User: What surface does this 90-residue minibinder cover on the actinomycete cytochrome bc1 complex Rieske iron-sulfur subunit?
Target: MDRSTTPAGRASGVPRRTAIAGTGVLAVTGAALAACGDGGGGGGGGEAPAKGTVIGKASDVQVGGGTVFKDAETVVTQPAEGEFKAFSAICTHQGCLVDSVSDGLINCKCHGSQFTLDGRVAKGPARDPLPAREVTVTEAGDIVAG
Starting binder: MKTITLKLNLPNEEYDYDSKDVSVDDYDVYFILYKDDYDYDGIYYLEIWTRPKNEIIETPVYELGIPYDIVKGYEVEVEVLGYRFNIIIQ

Co-folded model of the target and the binder:
């Protein structure tokens, strides 16, 4: 009787979610009842902007910070002056759009996940980094996909 | 071993999660309670993450799914970093 016996998740690194907490109501987690679309995964990063698409202005991206360009579903960071990085703005936890960059962290307010300016997870529940995207900053100061 | 008791509030329509940080030794222990947006079976997840105080990256150490029909008032006891935490969901 799983529902009455074992609290799960007592150690780091256990990849399963278990809803055996006292009621025996099984978390219908492993079977992916979501029947996700064709090979798409939640938090998969969305579709990158087409090569050549202007994402935004580099002047809108603070040094030591970043800016979420929602139309392109892309967050652009500038960890050091002149150094630009770009990532999917689709949070890897459950697919919310990240909403801000503050205090050197990319924030997703849906469940409180945070990512570093390099796209790595800083605070869960997201567990995978934001997918990187290619960008170039032109002499005119445009951030361009690709 | 002392037991540290903390309370987490069920998320509501204004906030999709609740969380607490507790400092023990050279670590911060982060507790988060949220509702699974993609699972309409009504499962809440309690997660615990740890971070050394001189770092910015947290590591997950515990995860529990709790059905919505028992989550209010649910108590769970877990050992993290040699400390026992009693977590009360309200």
């Amino acid at each position: 009787m799983d529902r009455s016996t074992t609290p799960a998740g007592r150690a780091s690194g256990v990849p399963r979610r278990t809803a055996i907490a006292g009621t025996g109501v099984l978390a219908v987690t492993g079977a992916a009842l979501a029947a996700c679309g064709d090979g798409g995964g939640g938090g998969g990063g969305g579709e990158a902007p087409a090569k050549g698409t202007v994402i935004g202005k580099a002047s809108d991206v603070q040094v030591g910070g970043g800016t979420v360009f929602k139309d392109a579903e892309t967050v652009v960071t500038q960890p050091a002056e002149g150094e630009f990085k770009a990532f999917s703005a689709i949070c890897t936890h459950q697919g919310c759009l990240v909403d801000s960059v503050s205090d050197g962290l990319i924030n997703c307010k849906c469940h409180g996940s945070q990512f570093t300016l390099d796209g790595r997870v800083a605070k869960g529940p997201a567990r995978d980094p934001l997918p990187a995207r290619e960008v170039t900053v032109t002499e005119a100061g445009d951030i361009v996909a690709g | 071993m002392k037991t540290i008791t903390l309370k987490l509030n069920l998320p509501n329509e204004e906030y999709d999660y609740d969380s607490k940080d507790v400092s023990v030794d050279d670590y911060d222990v982060y507790f988060i309670l949220y509702k699974d947006d993609y699972d309409y079976d009504g499962i809440y997840y309690l997660e615990i993450w740890t971070r050394p105080k001189n770092e910015i990256i947290e590591t997950p150490v515990y995860e529990l799914g709790i059905p919505y029909d028992i989550v209010k008032g649910y108590e769970v006891e877990v050992e993290v970093l040699g400390y026992r935490f009693n977590i009360i969901i309200q």

Model: Mostly loops, around target H93 and Q94, C110 to G112, and A122 to R127. The binder lays aromatic side chains across them and meets target K123 and R127 with acidic ones. All structures and binding changes here are computational predictions, unconfirmed by measurement.

User: Each round mutates the incumbent, the best binder so far. If we make I57->E and E63->D, do we lose predicted affinity?

Model: No, we gain it in the prediction, and both mutations carry forward. Binder I57 rests on target A122; glutamate also reaches T116 and forms a salt bridge with R120. Binder D63 still pairs with target R127 but trades R17 for R16 as the pose shifts. The added charge pair may help, though neither mutation is isolated.

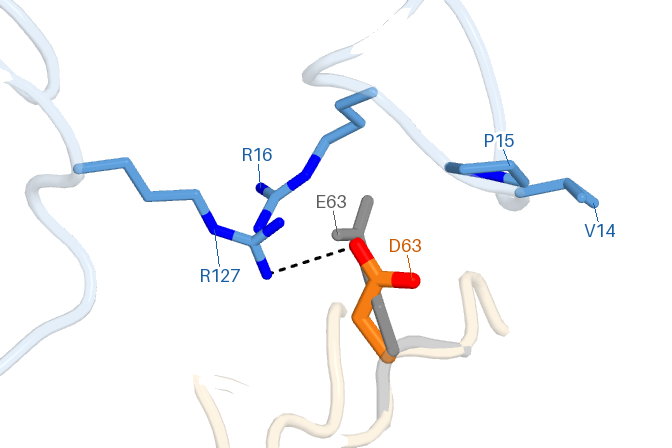
E63->D, old side chain gray and new orange, with target V14, P15, R16 and R127 in blue. Each close-up shows one of several predicted models, with close polar atoms joined by dashes; the text follows the consensus of the predictions, so the two can differ.

User: Do D16->E and E57->D improve predicted binding?

Model: No, they make it far worse, with no reliable pose computed. Binder D16 only grazes target C110 and H111, while binder E57 bridges to target R120. Aspartate may be too short for that, but either mutation could be responsible.

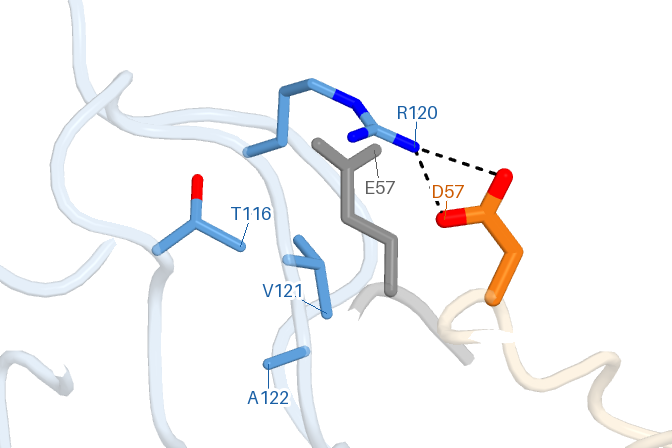
E57->D with target T116, R120, V121 and A122.

User: Say whether D39->N with G65->K raises modelled binding.

Model: It doesn't; modelled binding drops. Neither position holds the target before or after, but the binder moves and its D37 loses target Q94. Added positive charge may suit this basic surface poorly.

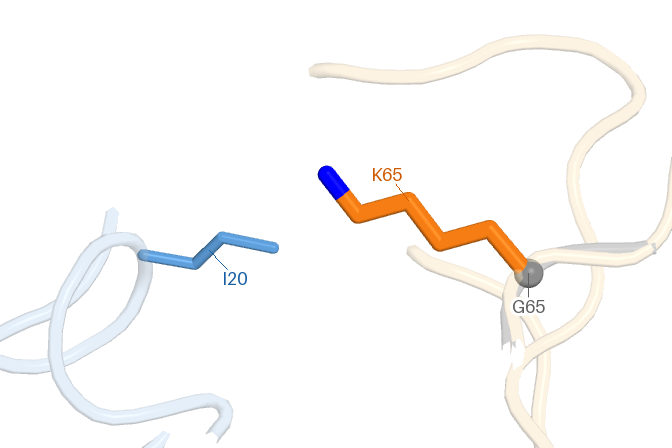
G65->K with target I20.

User: Does the D37->S, P60->Y variant represent an improvement in expected binding?

Model: No, a large predicted regression. In the incumbent, the D37 backbone hydrogen-bonds to target Q94, and binder P60 lies against target R127. The variant cannot be placed with confidence, so its contacts offer no explanation.

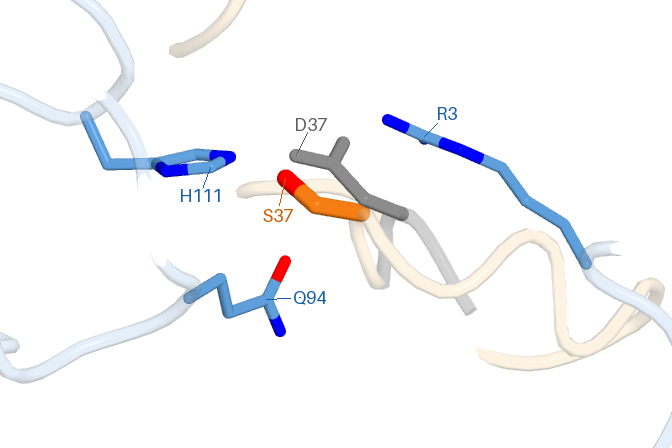
D37->S with target R3, Q94 and H111.

User: I'm curious whether Y30->F with Y38->F is predicted to hold the target more firmly than the incumbent does.

Model: No, less firmly in the model. Binder F38 stays against target Q94 but lacks the hydroxyl that bonded to its backbone. Binder F30 only brushes target K123, where tyrosine packed, and binder E57 slips off target T116. Either hydroxyl may matter.

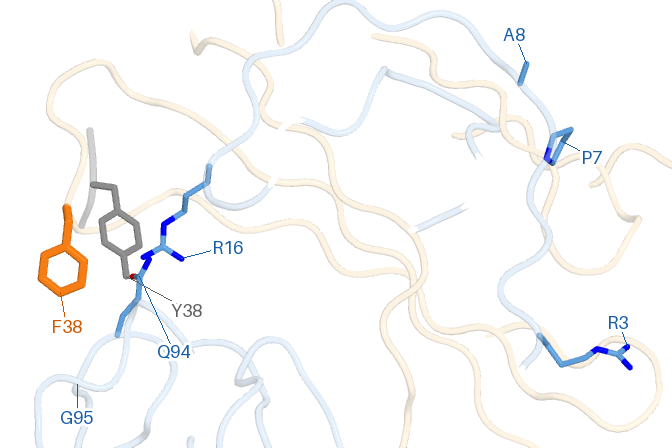
Y38->F with target R3, P7, A8, R16, Q94 and G95.

User: Which direction does computed affinity move with Y30->E and W49->Y?

Model: Sharply downward, with no dependable pose predicted. Binder Y30 normally leans on target K123, and binder W49 covers target G124, P125 and R127. Shrinking the aromatic surface over this loop plausibly costs packing, though the two effects can't be separated.

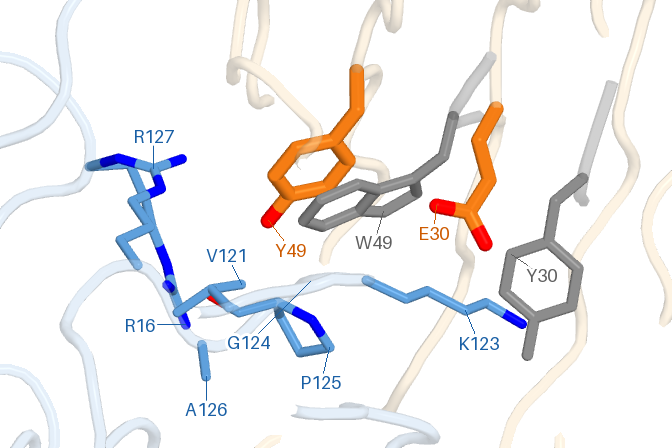
W49->Y and Y30->E with target R16, V121 and K123 through R127.

User: If we make D16->H and Y45->Q, do we lose predicted affinity?

Model: No, predicted affinity is about kept, and the incumbent stays. Binder position 16 skims target C110 and H111 either way. Binder Q45 gives up tyrosine's faint contacts with target R10 and R16. Binder Y38 also loses its hydrogen bond to target Q94, which suggests that bond is dispensable.

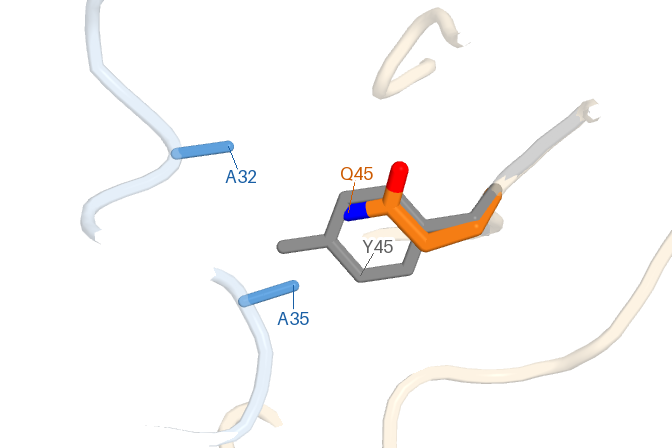
Y45->Q with target A32 and A35.

User: Do E58->Y and L81->V improve modelled binding?

Model: Yes, the modelled gain is large, and this becomes the incumbent. Binder Y58 gives up glutamate's salt bridge with target K123 but still lies against that lysine and keeps the backbone-to-backbone hydrogen bond with target A122. As the pose adjusts, binder Y30 bonds to the target G124 backbone and binder W49 reaches target V121, although binder E57 packs less against target R120. A ring along the lysine's hydrocarbon stem may seat this loop better. Binder position 81 stays off the interface, but an indirect contribution remains possible.

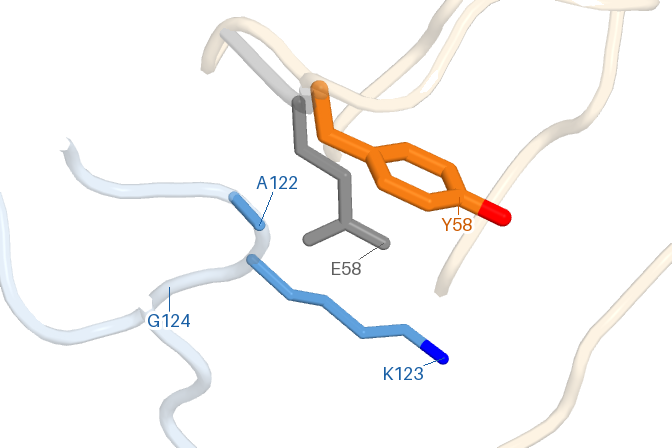
E58->Y with target A122, K123 and G124.

User: Say whether E57->L raises expected binding.

Model: It doesn't; expected binding is roughly flat, so glutamate stays. Leucine keeps target A122 but loses T116 and the R120 salt bridge, and binder Y30 loses its bond to target G124. Neither polar link seems essential; perhaps leucine's nonpolar packing compensates.

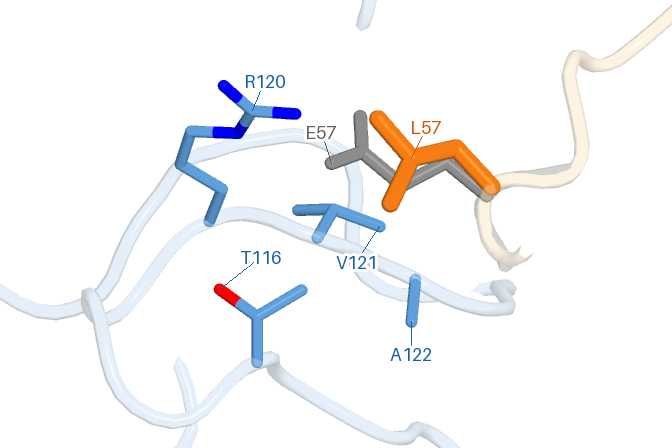
E57->L with target T116, R120, V121 and A122.

User: Is the S19->Y, E47->G variant a predicted improvement in binding?

Model: No, a predicted regression. Binder position 19 makes no lasting contact in either form, while G47 loses glutamate's salt bridge to target R127. That loss is a plausible cause, and glycine can also destabilize a strand.

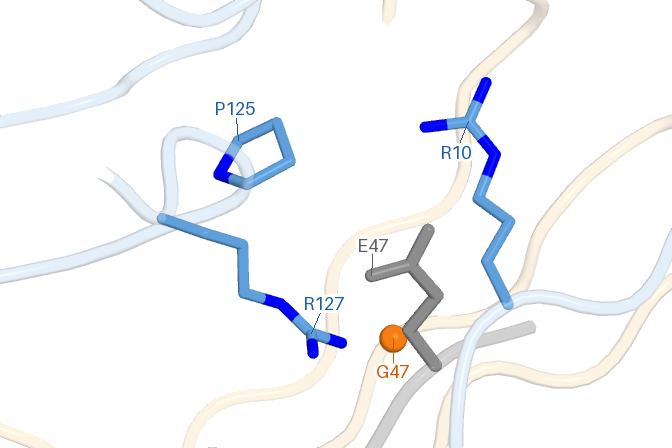
E47->G with target R10, P125 and R127.

User: I wonder whether D16->E with E57->K leaves the target more firmly bound in the model.

Model: No, it is modelled as far less firmly bound. Binder position 16 still just grazes target C110 and H111. Binder K57 puts a positive charge beside target R120, replacing attraction with likely repulsion, which could explain why it fares worse than leucine. Binder Y30 and Y45 also lose links to target G124 and R16, respectively. However, D16->E has now appeared in two large losses and may share the blame.

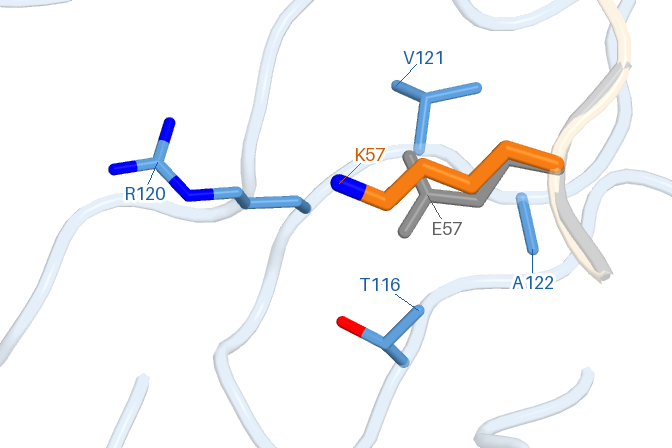
E57->K with target T116, R120, V121 and A122.

User: Which way does predicted affinity move with Y45->L and I56->S?

Model: Downward, by prediction. In this incumbent, Y45 packs against and hydrogen-bonds to target R16; leucine does neither. Binder I56 brushes target L105, T116 and A122, and serine only the last. Hydrogen bonds from binder D36 and D37 to target Q94, and binder Y30 to target G124, also vanish, so the cost may come from a wider reseating.

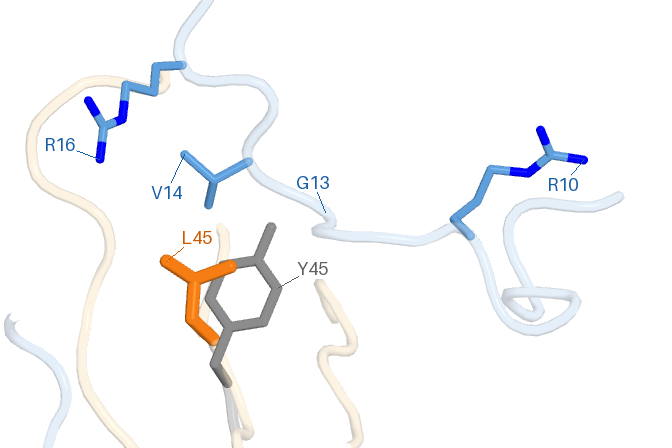
Y45->L with target R10, G13, V14 and R16.

User: If we make Y38->D and D63->E, do we lose computed affinity?

Model: No, computed affinity is about the same, and neither mutation is adopted. Binder position 38 lets go of target Q94, while binder position 63 goes from marginal contacts to salt bridges with target R16 and R127. Loss and gain may cancel.

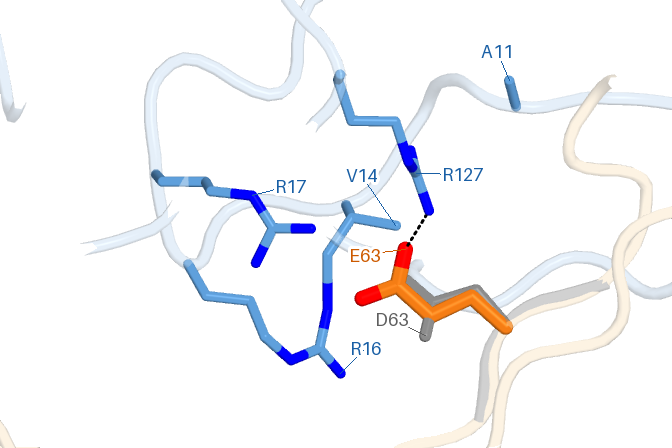
D63->E with target A11, V14, R16, R17 and R127.

User: Do Y34->N and E57->A improve expected binding?

Model: No, expected binding is far worse. Binder Y34 fits against target H93, H111 and P125, which asparagine hardly reaches. Binder A57 loses the target R120 salt bridge and most of glutamate's packing. Since leucine was tolerated without that bridge, lost bulk at either position is the likelier cause.

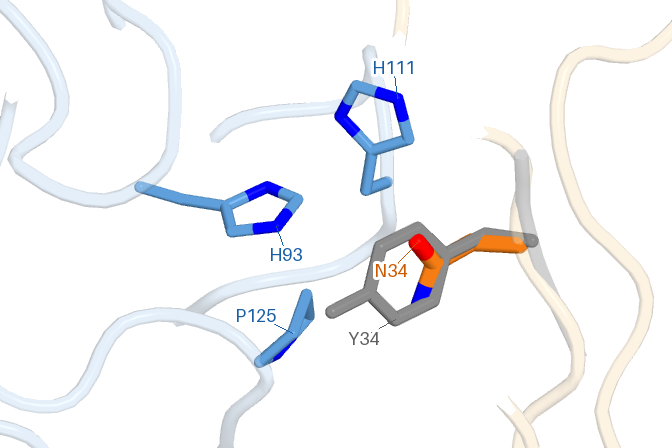
Y34->N with target H93, H111 and P125.

User: Say whether Y30->W raises predicted binding.

Model: It doesn't; it lowers predicted binding. Tryptophan still meets target K123 but loses tyrosine's hydrogen bond to the G124 backbone, and binder Y45 comes off target R16. Both also disappeared harmlessly with E57->L, so the larger ring's fit may matter too.

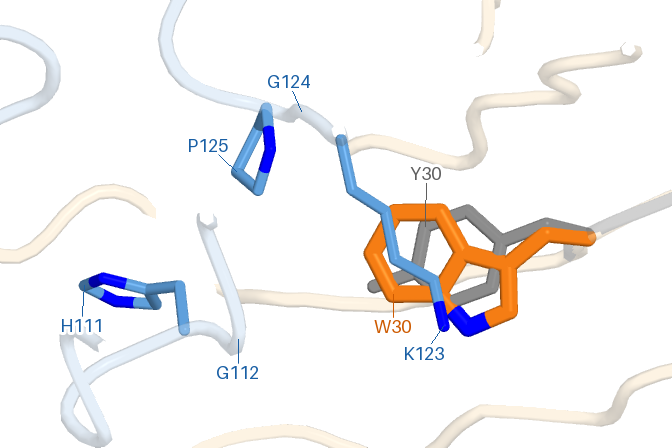
Y30->W with target H111, G112, K123, G124 and P125.

User: Does the L8->Y variant represent an improvement in modelled binding?

Model: Yes, a modelled improvement, and it becomes the incumbent. Neither side chain in this binder loop steadily touches the target, but the pose shifts and binder Y15 settles on target C110. The effect appears indirect, perhaps through reshaping the loop.

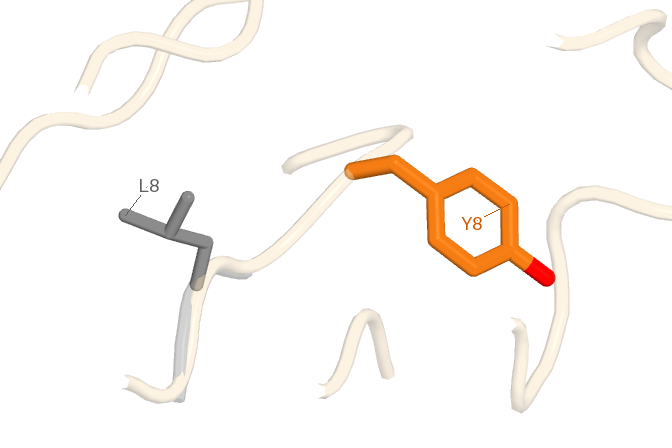
L8->Y, with no target residue close enough to draw.

User: I'm curious whether D21->W is expected to hold the target more firmly than the incumbent does.

Model: No, far less firmly in the prediction. Binder D21, on the second strand, forms a salt bridge with target K123; tryptophan scarcely meets it, and binder Y30 loses its bond to target G124. That lysine seems to favor a small acidic partner here over a bulky neutral one.

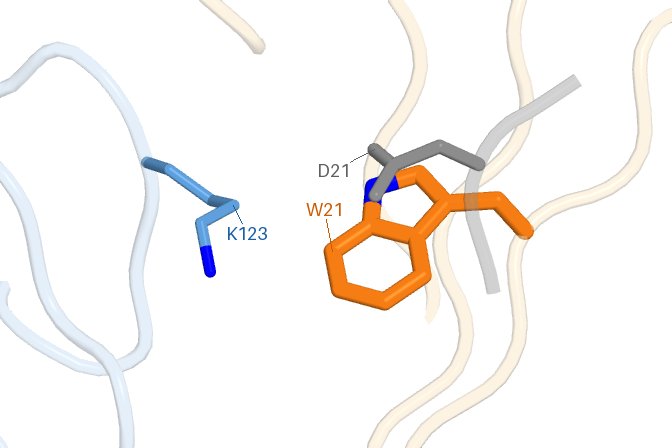
D21->W with target K123.

User: Which design is best overall?

Model: The one carrying L8->Y, I57->E, E58->Y, E63->D and L81->V. It is predicted to bind far better than the start, with a confidently modelled interface.
Final binder: MKTITLKYNLPNEEYDYDSKDVSVDDYDVYFILYKDDYDYDGIYYLEIWTRPKNEIEYTPVYDLGIPYDIVKGYEVEVEVVGYRFNIIIQ

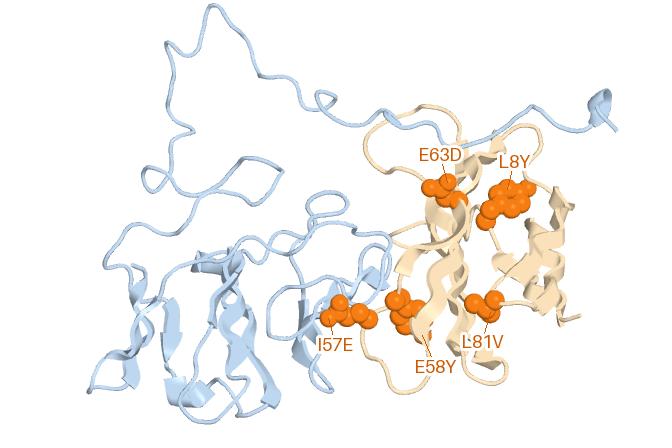
The final complex, target pale blue and binder pale orange, with side chains that differ from the start as orange spheres.

User: What does this target want from a binder?

Model: The predictions favor aromatic packing surrounded by acids. Binder Y30, W49 and Y58 cover the target loop from V121 to R127, and binder Y34 sits on target H93, H111 and P125. Binder Y15 and Y17 lie on target C110, with binder Y8 apparently helping from outside the interface.

Among the acids, binder D21 pairs with target K123, binder E47 and D63 with target R127, and binder E57 with target R120, though leucine serves about as well there. Binder D36 and D37 hydrogen-bond to target Q94.

The predictions disfavor tryptophan at binder positions 21 and 30. Less certainly, because the mutations came in pairs, they disfavor shrinking the aromatics at 30, 34 and 49, removing the acid at 47, and putting a short or positive side chain at 57.